# Designing a nanobody against a Bacteroides ParB/Sulfiredoxin domain protein

The target is a ParB/Sulfiredoxin domain-containing protein from Bacteroides.

Target sequence: MNKNIISVKDLYIGGKMIAFIKGNRSVNSKNISRKKKSFEKFGMNLVPLMYVDGQKAVNDGCTLVHPITKEDIPDEEASKYVAIVEGQHRYTAAEETGLDEEKLFLYECYSNENTKEILSETNTITDPWSGADYANGAALFNPQNKLAKFTKELADLGYPTTTIGYIACFAPGKLGKTAYCNLIAGKEIKTDYNLERAKYFLDAARTKFDNSFIAKRYLITVVADLSTEHGYKLVCDALKQMPDAIVKRVLEAKSEEKQSILKMTLESLLNK

Starting nanobody, numbered sequentially along the chain: EVQLVESGGGLVQAGGSLRLSCVASGITIRDRFMAWYRQPPGNERDWVATIGPRSTEYADSVKGRFTVSRDNAKNTLYLQMNSLEPEDTATYYCWDPRYGIWGQGTLVTVSS

Every structure and binding outcome here is a computed prediction, and none has been measured.

## CDR1 and CDR2 beside the target's acidic residues

Arg32Trp makes predicted binding much weaker. In CDR1, the binder's Arg32 forms a salt bridge with the target's Glu95 and hydrogen-bonds to its backbone. Tryptophan brings bulk without the positive charge, a plausible problem here, but the variant has no reliable pose to confirm it.

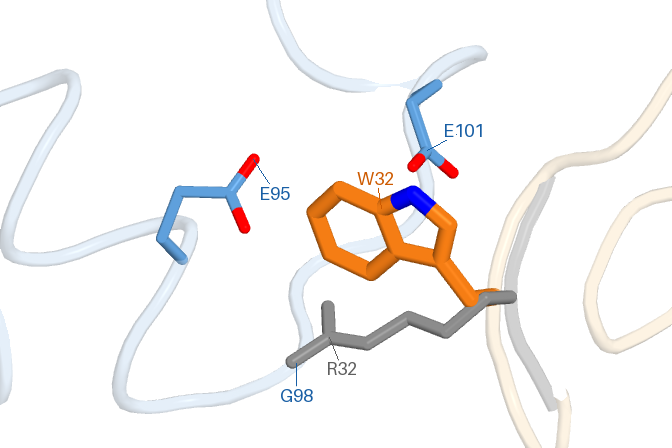
Arg32Trp laid onto the earlier design's pose near target Glu95, Gly98 and Glu101, with the old side chain gray, the new one orange and target residues blue. Throughout, dashed lines are the polar contacts of just the one model drawn; the text goes by what most predictions agree on, which may be fewer bonds.

Predicted affinity for the Arg54Lys variant stays about the same. Arg54, in CDR2, rests against the target's Asp100 and pairs with its charge, whereas lysine finds no lasting partner. The binder's Arg32 gains a salt bridge to target Glu101, which may compensate. The starting sequence remains the working design.

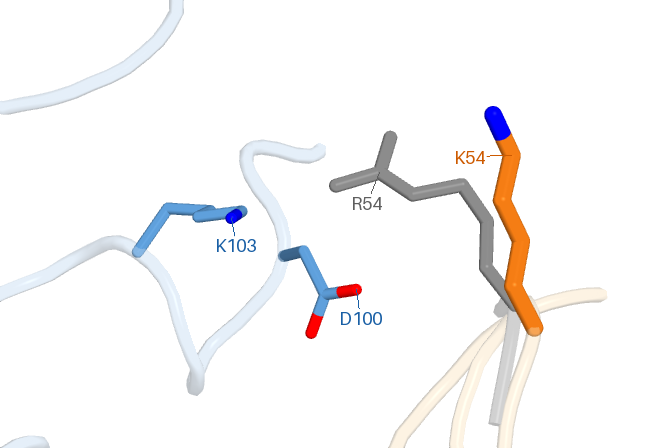
Arg54Lys, shown with target Asp100 and Lys103.

## Around the target's Ile13 and Ile68

With Thr50Ser introduced, the binder's modelled affinity rises. Both side chains at this CDR2 position only graze the target's Ile13, but the binder's Glu57 now packs against that isoleucine. Removing threonine's methyl group may let the surfaces settle closer. Ser50 joins the working design.

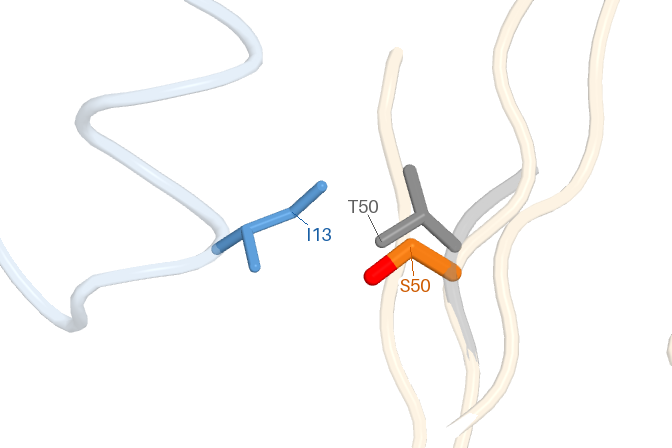
Thr50Ser, shown with target Ile13.

Next to the working design, the Phe33Trp candidate is predicted to bind worse. Phe33, in CDR1, sits against the target's Lys9, Tyr12, Ile13 and Glu101. Tryptophan reaches the same residues, but the binder's Glu57 loses its contact with Ile13, suggesting that the larger ring disturbs the fit nearby.

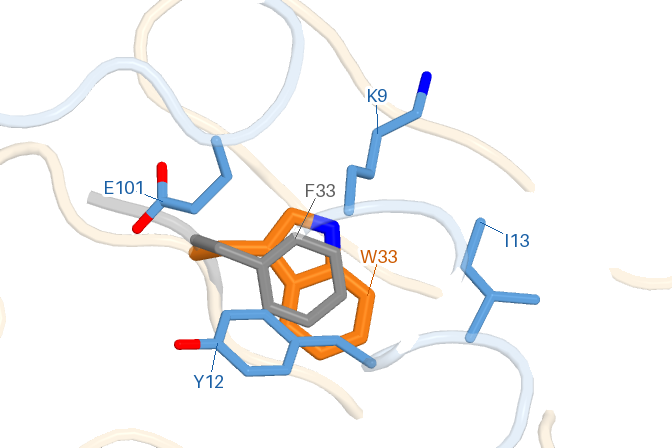
Phe33Trp among target Lys9, Tyr12, Ile13 and Glu101.

The next candidate carries Phe33His, and binding drops in the model. Of phenylalanine's target partners, histidine keeps only Tyr12. Its smaller, more polar ring seems to cover this patch poorly, and new packing between the binder's Arg98 and target Ile68 does not make up the difference.

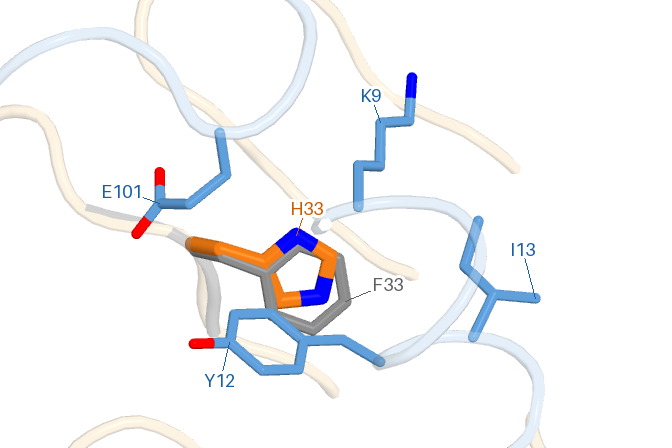
Phe33His, shown with target Lys9, Tyr12, Ile13 and Glu101.

Predicted binding after Tyr99Leu is essentially unchanged. This CDR3 residue lies against the target's Ile68 in either form, and the neighboring Arg98 also touches Ile68 in the variant. A nonpolar surface appears sufficient here, with or without a ring. The working design keeps Tyr99.

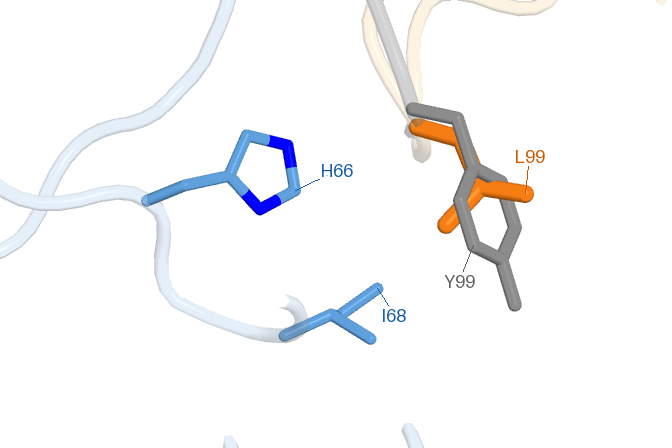
Tyr99Leu beside target His66 and Ile68.

Ser50Pro makes computed binding weaker. Proline packs against the target's Ile13, which serine only brushes, and the binder's Ser55 gains a hydrogen bond to target Lys9. However, the binder's Glu57 comes away from Ile13. Proline's rigid ring and missing backbone NH may shift CDR2 unfavorably.

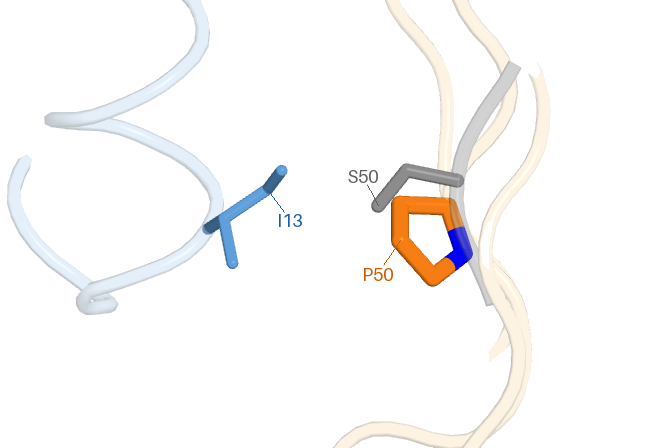
Ser50Pro next to target Ile13.

## The loops facing the target's Lys9 and Asp100 to Glu102

Predicted affinity for the Gly52Val variant goes up. Gly52, in CDR2, has no consistent contact with the target, while valine packs against Lys9 and Glu102. The binder's Phe33 also gains a backbone hydrogen bond to target Glu101. Charged side chains have nonpolar stems, and valine probably fills a gap beside them. Val52 is carried forward.

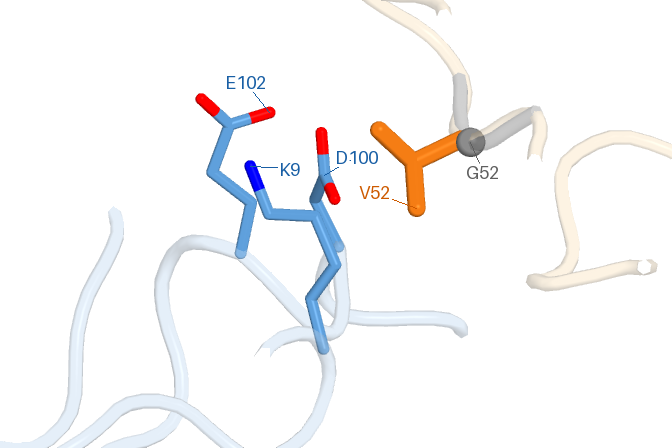
Gly52Val, shown with target Lys9, Asp100 and Glu102.

With Asp31Asn introduced, modelled affinity holds steady. The CDR1 aspartate has no stable partner on the target, and asparagine only skims Glu101. Removing a negative charge near an acidic surface can help, but this position seems too peripheral to matter. Asp31 stays.

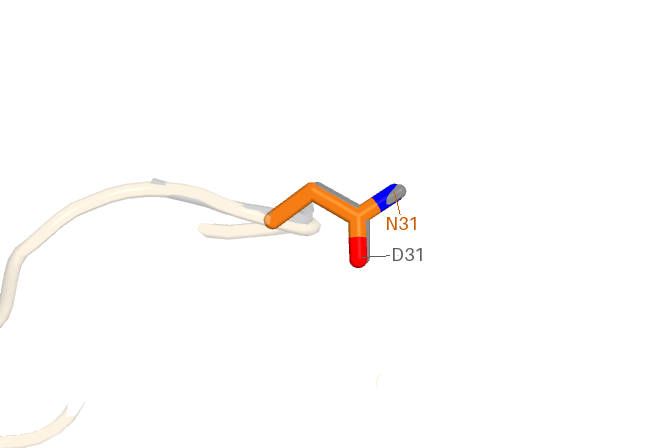
Asp31Asn, with no target residue close enough to be drawn.

Compared with the working design, the Arg54Gly candidate is expected to bind worse. Glycine gives up the salt bridge to the target's Asp100. The binder also loses hydrogen bonds from Arg32 to the target's Glu95 backbone and from Ser55 to target Glu102, although Arg32 gains a salt bridge to Glu101. Lysine lost the Asp100 contact without a penalty earlier, so the cost may come from glycine loosening the loop.

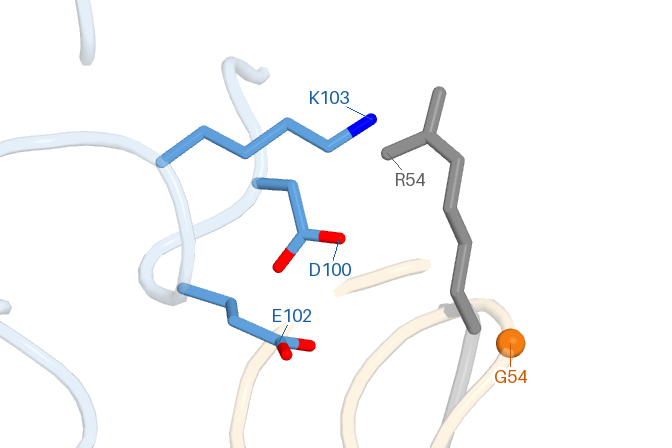
Arg54Gly near target Asp100, Glu102 and Lys103.

The next candidate combines Arg30Gly, Arg54Asn and Glu57Tyr, and binding rises in the model. Position 30, in CDR1, makes no steady target contact before or after. Asn54 replaces the salt bridge to the target's Asp100 with a hydrogen bond. Tyr57 trades glutamate's salt bridge to target Lys9 for packing against Lys9 and Ile13 and a hydrogen bond to Glu102, a natural role for a ring tipped with a hydroxyl. The binder's Arg32 also pairs with target Glu101.

No mutation can be credited alone, and all three enter the working design.

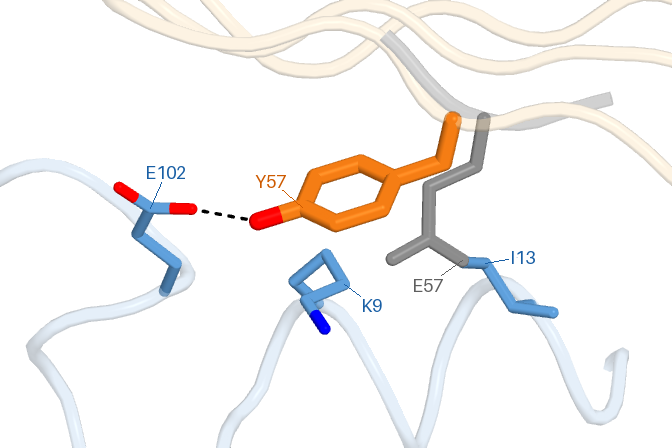
Glu57Tyr, shown with target Lys9, Ile13 and Glu102.

## Where CDR1 and CDR2 meet the target's Tyr12 and Ile13

Predicted binding after Phe33Ala, Pro53Arg and Asn54Lys together is sharply reduced. In the working design, Phe33 covers the target's Lys9, Tyr12, Ile13 and Glu101, Pro53 rests on Asp100, and Asn54 hydrogen-bonds to that aspartate. The variant cannot be placed with confidence. Losing the ring is a likely contributor, but the effects cannot be separated.

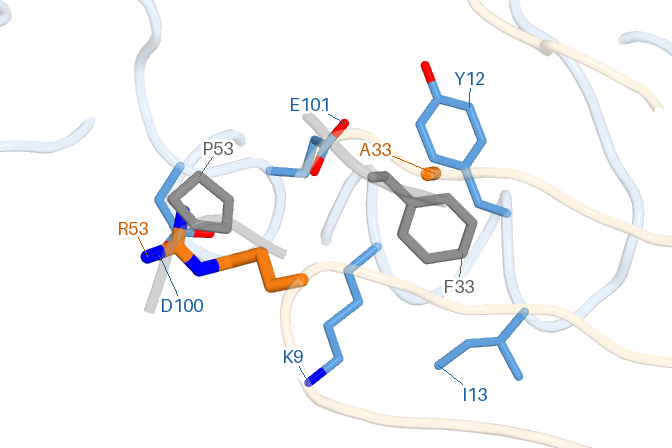
Phe33Ala and Pro53Arg, shown with target Lys9, Tyr12, Ile13, Asp100 and Glu101.

Combining Phe33Val, Ser50Trp and Ser55Asp makes predicted binding far weaker. Again, no dependable pose emerges. Valine shrinks the side chain at 33, tryptophan adds bulk where Ser50 now packs against the target's Ile13, and aspartate puts a negative charge where Ser55 hydrogen-bonds to target Glu102. Any of these could be responsible.

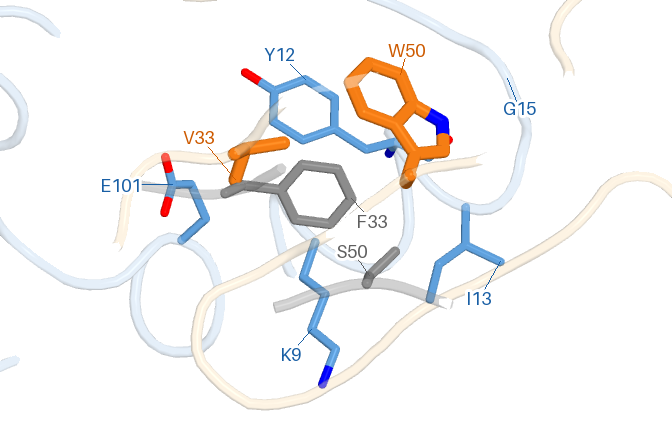
Phe33Val and Ser50Trp, shown with target Lys9, Tyr12, Ile13, Gly15 and Glu101.

Predicted affinity for the Phe33Ile variant goes down. Isoleucine retains the packing against the target's Lys9, Tyr12 and Glu101, along with the backbone hydrogen bond to Glu101, but no longer reaches Ile13. A branched side chain apparently cannot span the patch as the flat phenyl ring does.

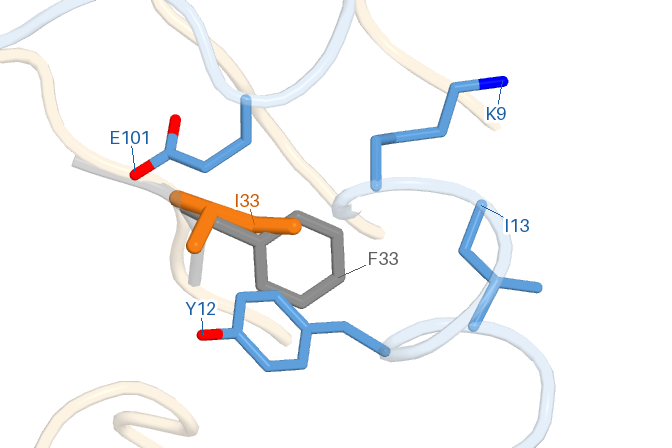
Phe33Ile among target Lys9, Tyr12, Ile13 and Glu101.

With Arg32Ile, Pro53Arg and Asn54Ala introduced, computed affinity falls. Arg53 keeps proline's packing on the target's Asp100, adds a salt bridge to it, and hydrogen-bonds to the backbone of Gly98 and Leu99. But Ile32 only grazes target Glu101, giving up arginine's salt bridge there and its packing on Gly98, and Ala54 loses the hydrogen bond to Asp100.

Elsewhere, the binder's Val52 gains contact with target Glu101 but leaves Lys9, and Ser50 leaves Ile13. The losses seem to outweigh the gains, though no single mutation can be blamed.

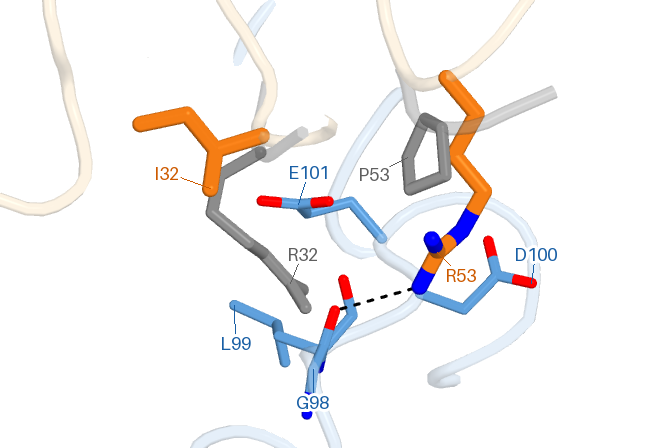
Pro53Arg and Arg32Ile, shown with target Gly98, Leu99, Asp100 and Glu101.

Against the working design, the Phe33Leu candidate is predicted to bind much worse. Leucine is hydrophobic too, yet it yields no trustworthy pose in place of phenylalanine's fit around the target's Tyr12. That points again to shape, although the contacts do not explain why leucine fares worse than isoleucine.

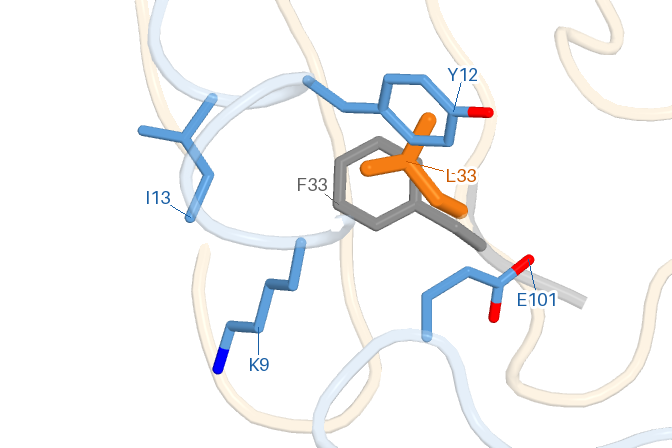
Phe33Leu, shown with target Lys9, Tyr12, Ile13 and Glu101.

Ser50Glu is tried next, and binding drops steeply in the model. Glutamate keeps serine's contact with the target's Ile13 and adds packing and a salt bridge with Lys9. Meanwhile, the binder's Tyr57 loses Ile13, and Trp95 in CDR3 loses target Gly15. A longer, charged side chain probably crowds this spot and is costly to bury.

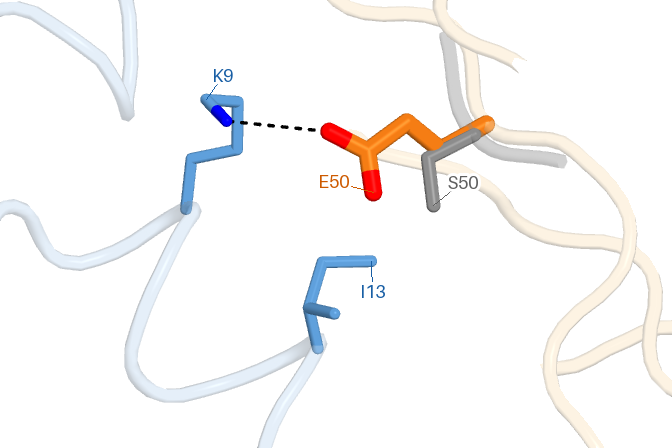
Ser50Glu beside target Lys9 and Ile13.

## The whole interface

The best design carries Arg30Gly, Thr50Ser, Gly52Val, Arg54Asn and Glu57Tyr. It is predicted to bind far better than the starting nanobody, with moderate confidence in the modelled interface.

Final sequence: EVQLVESGGGLVQAGGSLRLSCVASGITIGDRFMAWYRQPPGNERDWVASIVPNSTYYADSVKGRFTVSRDNAKNTLYLQMNSLEPEDTATYYCWDPRYGIWGQGTLVTVSS

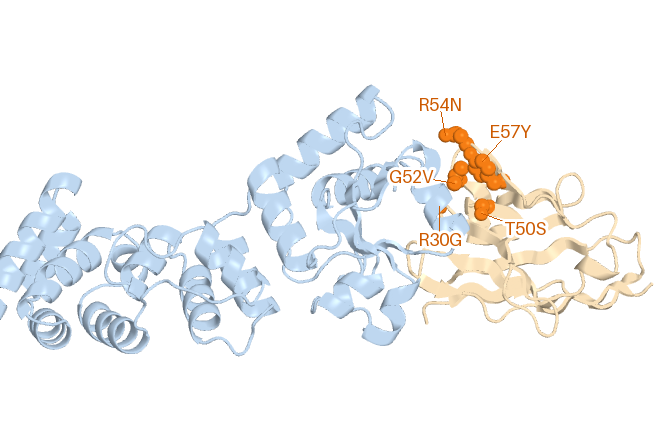
The final complex, with the target pale blue, the binder pale orange and side chains that differ from the start as orange spheres.

The predictions favor close packing over the target's helical Lys9, Tyr12 and Ile13. On the binder, that means phenylalanine at 33, which outperforms every replacement tried, a small serine at 50, and valine at 52. Tyr57 fits this patch too, though it was tested only in combination. Framework residues Tyr37 and Trp47, and CDR3's Trp95 and Pro97, also contact this region but were never varied.

For the target's acidic stretch, the predictions favor keeping the binder's Arg32 near Glu101, with Pro53 and Asn54 at Asp100 and Ser55 at Glu102. Position 54 does not appear to need a charge. In CDR3, the untested Arg98 pairs with target Glu95, while either tyrosine or leucine at 99 covers Ile68.

The models argue against replacing Phe33, putting tryptophan at 32, placing proline or glutamate at 50, or using glycine at 54. They also suggest that a new salt bridge is a poor trade when it displaces the packing around the target's Ile13.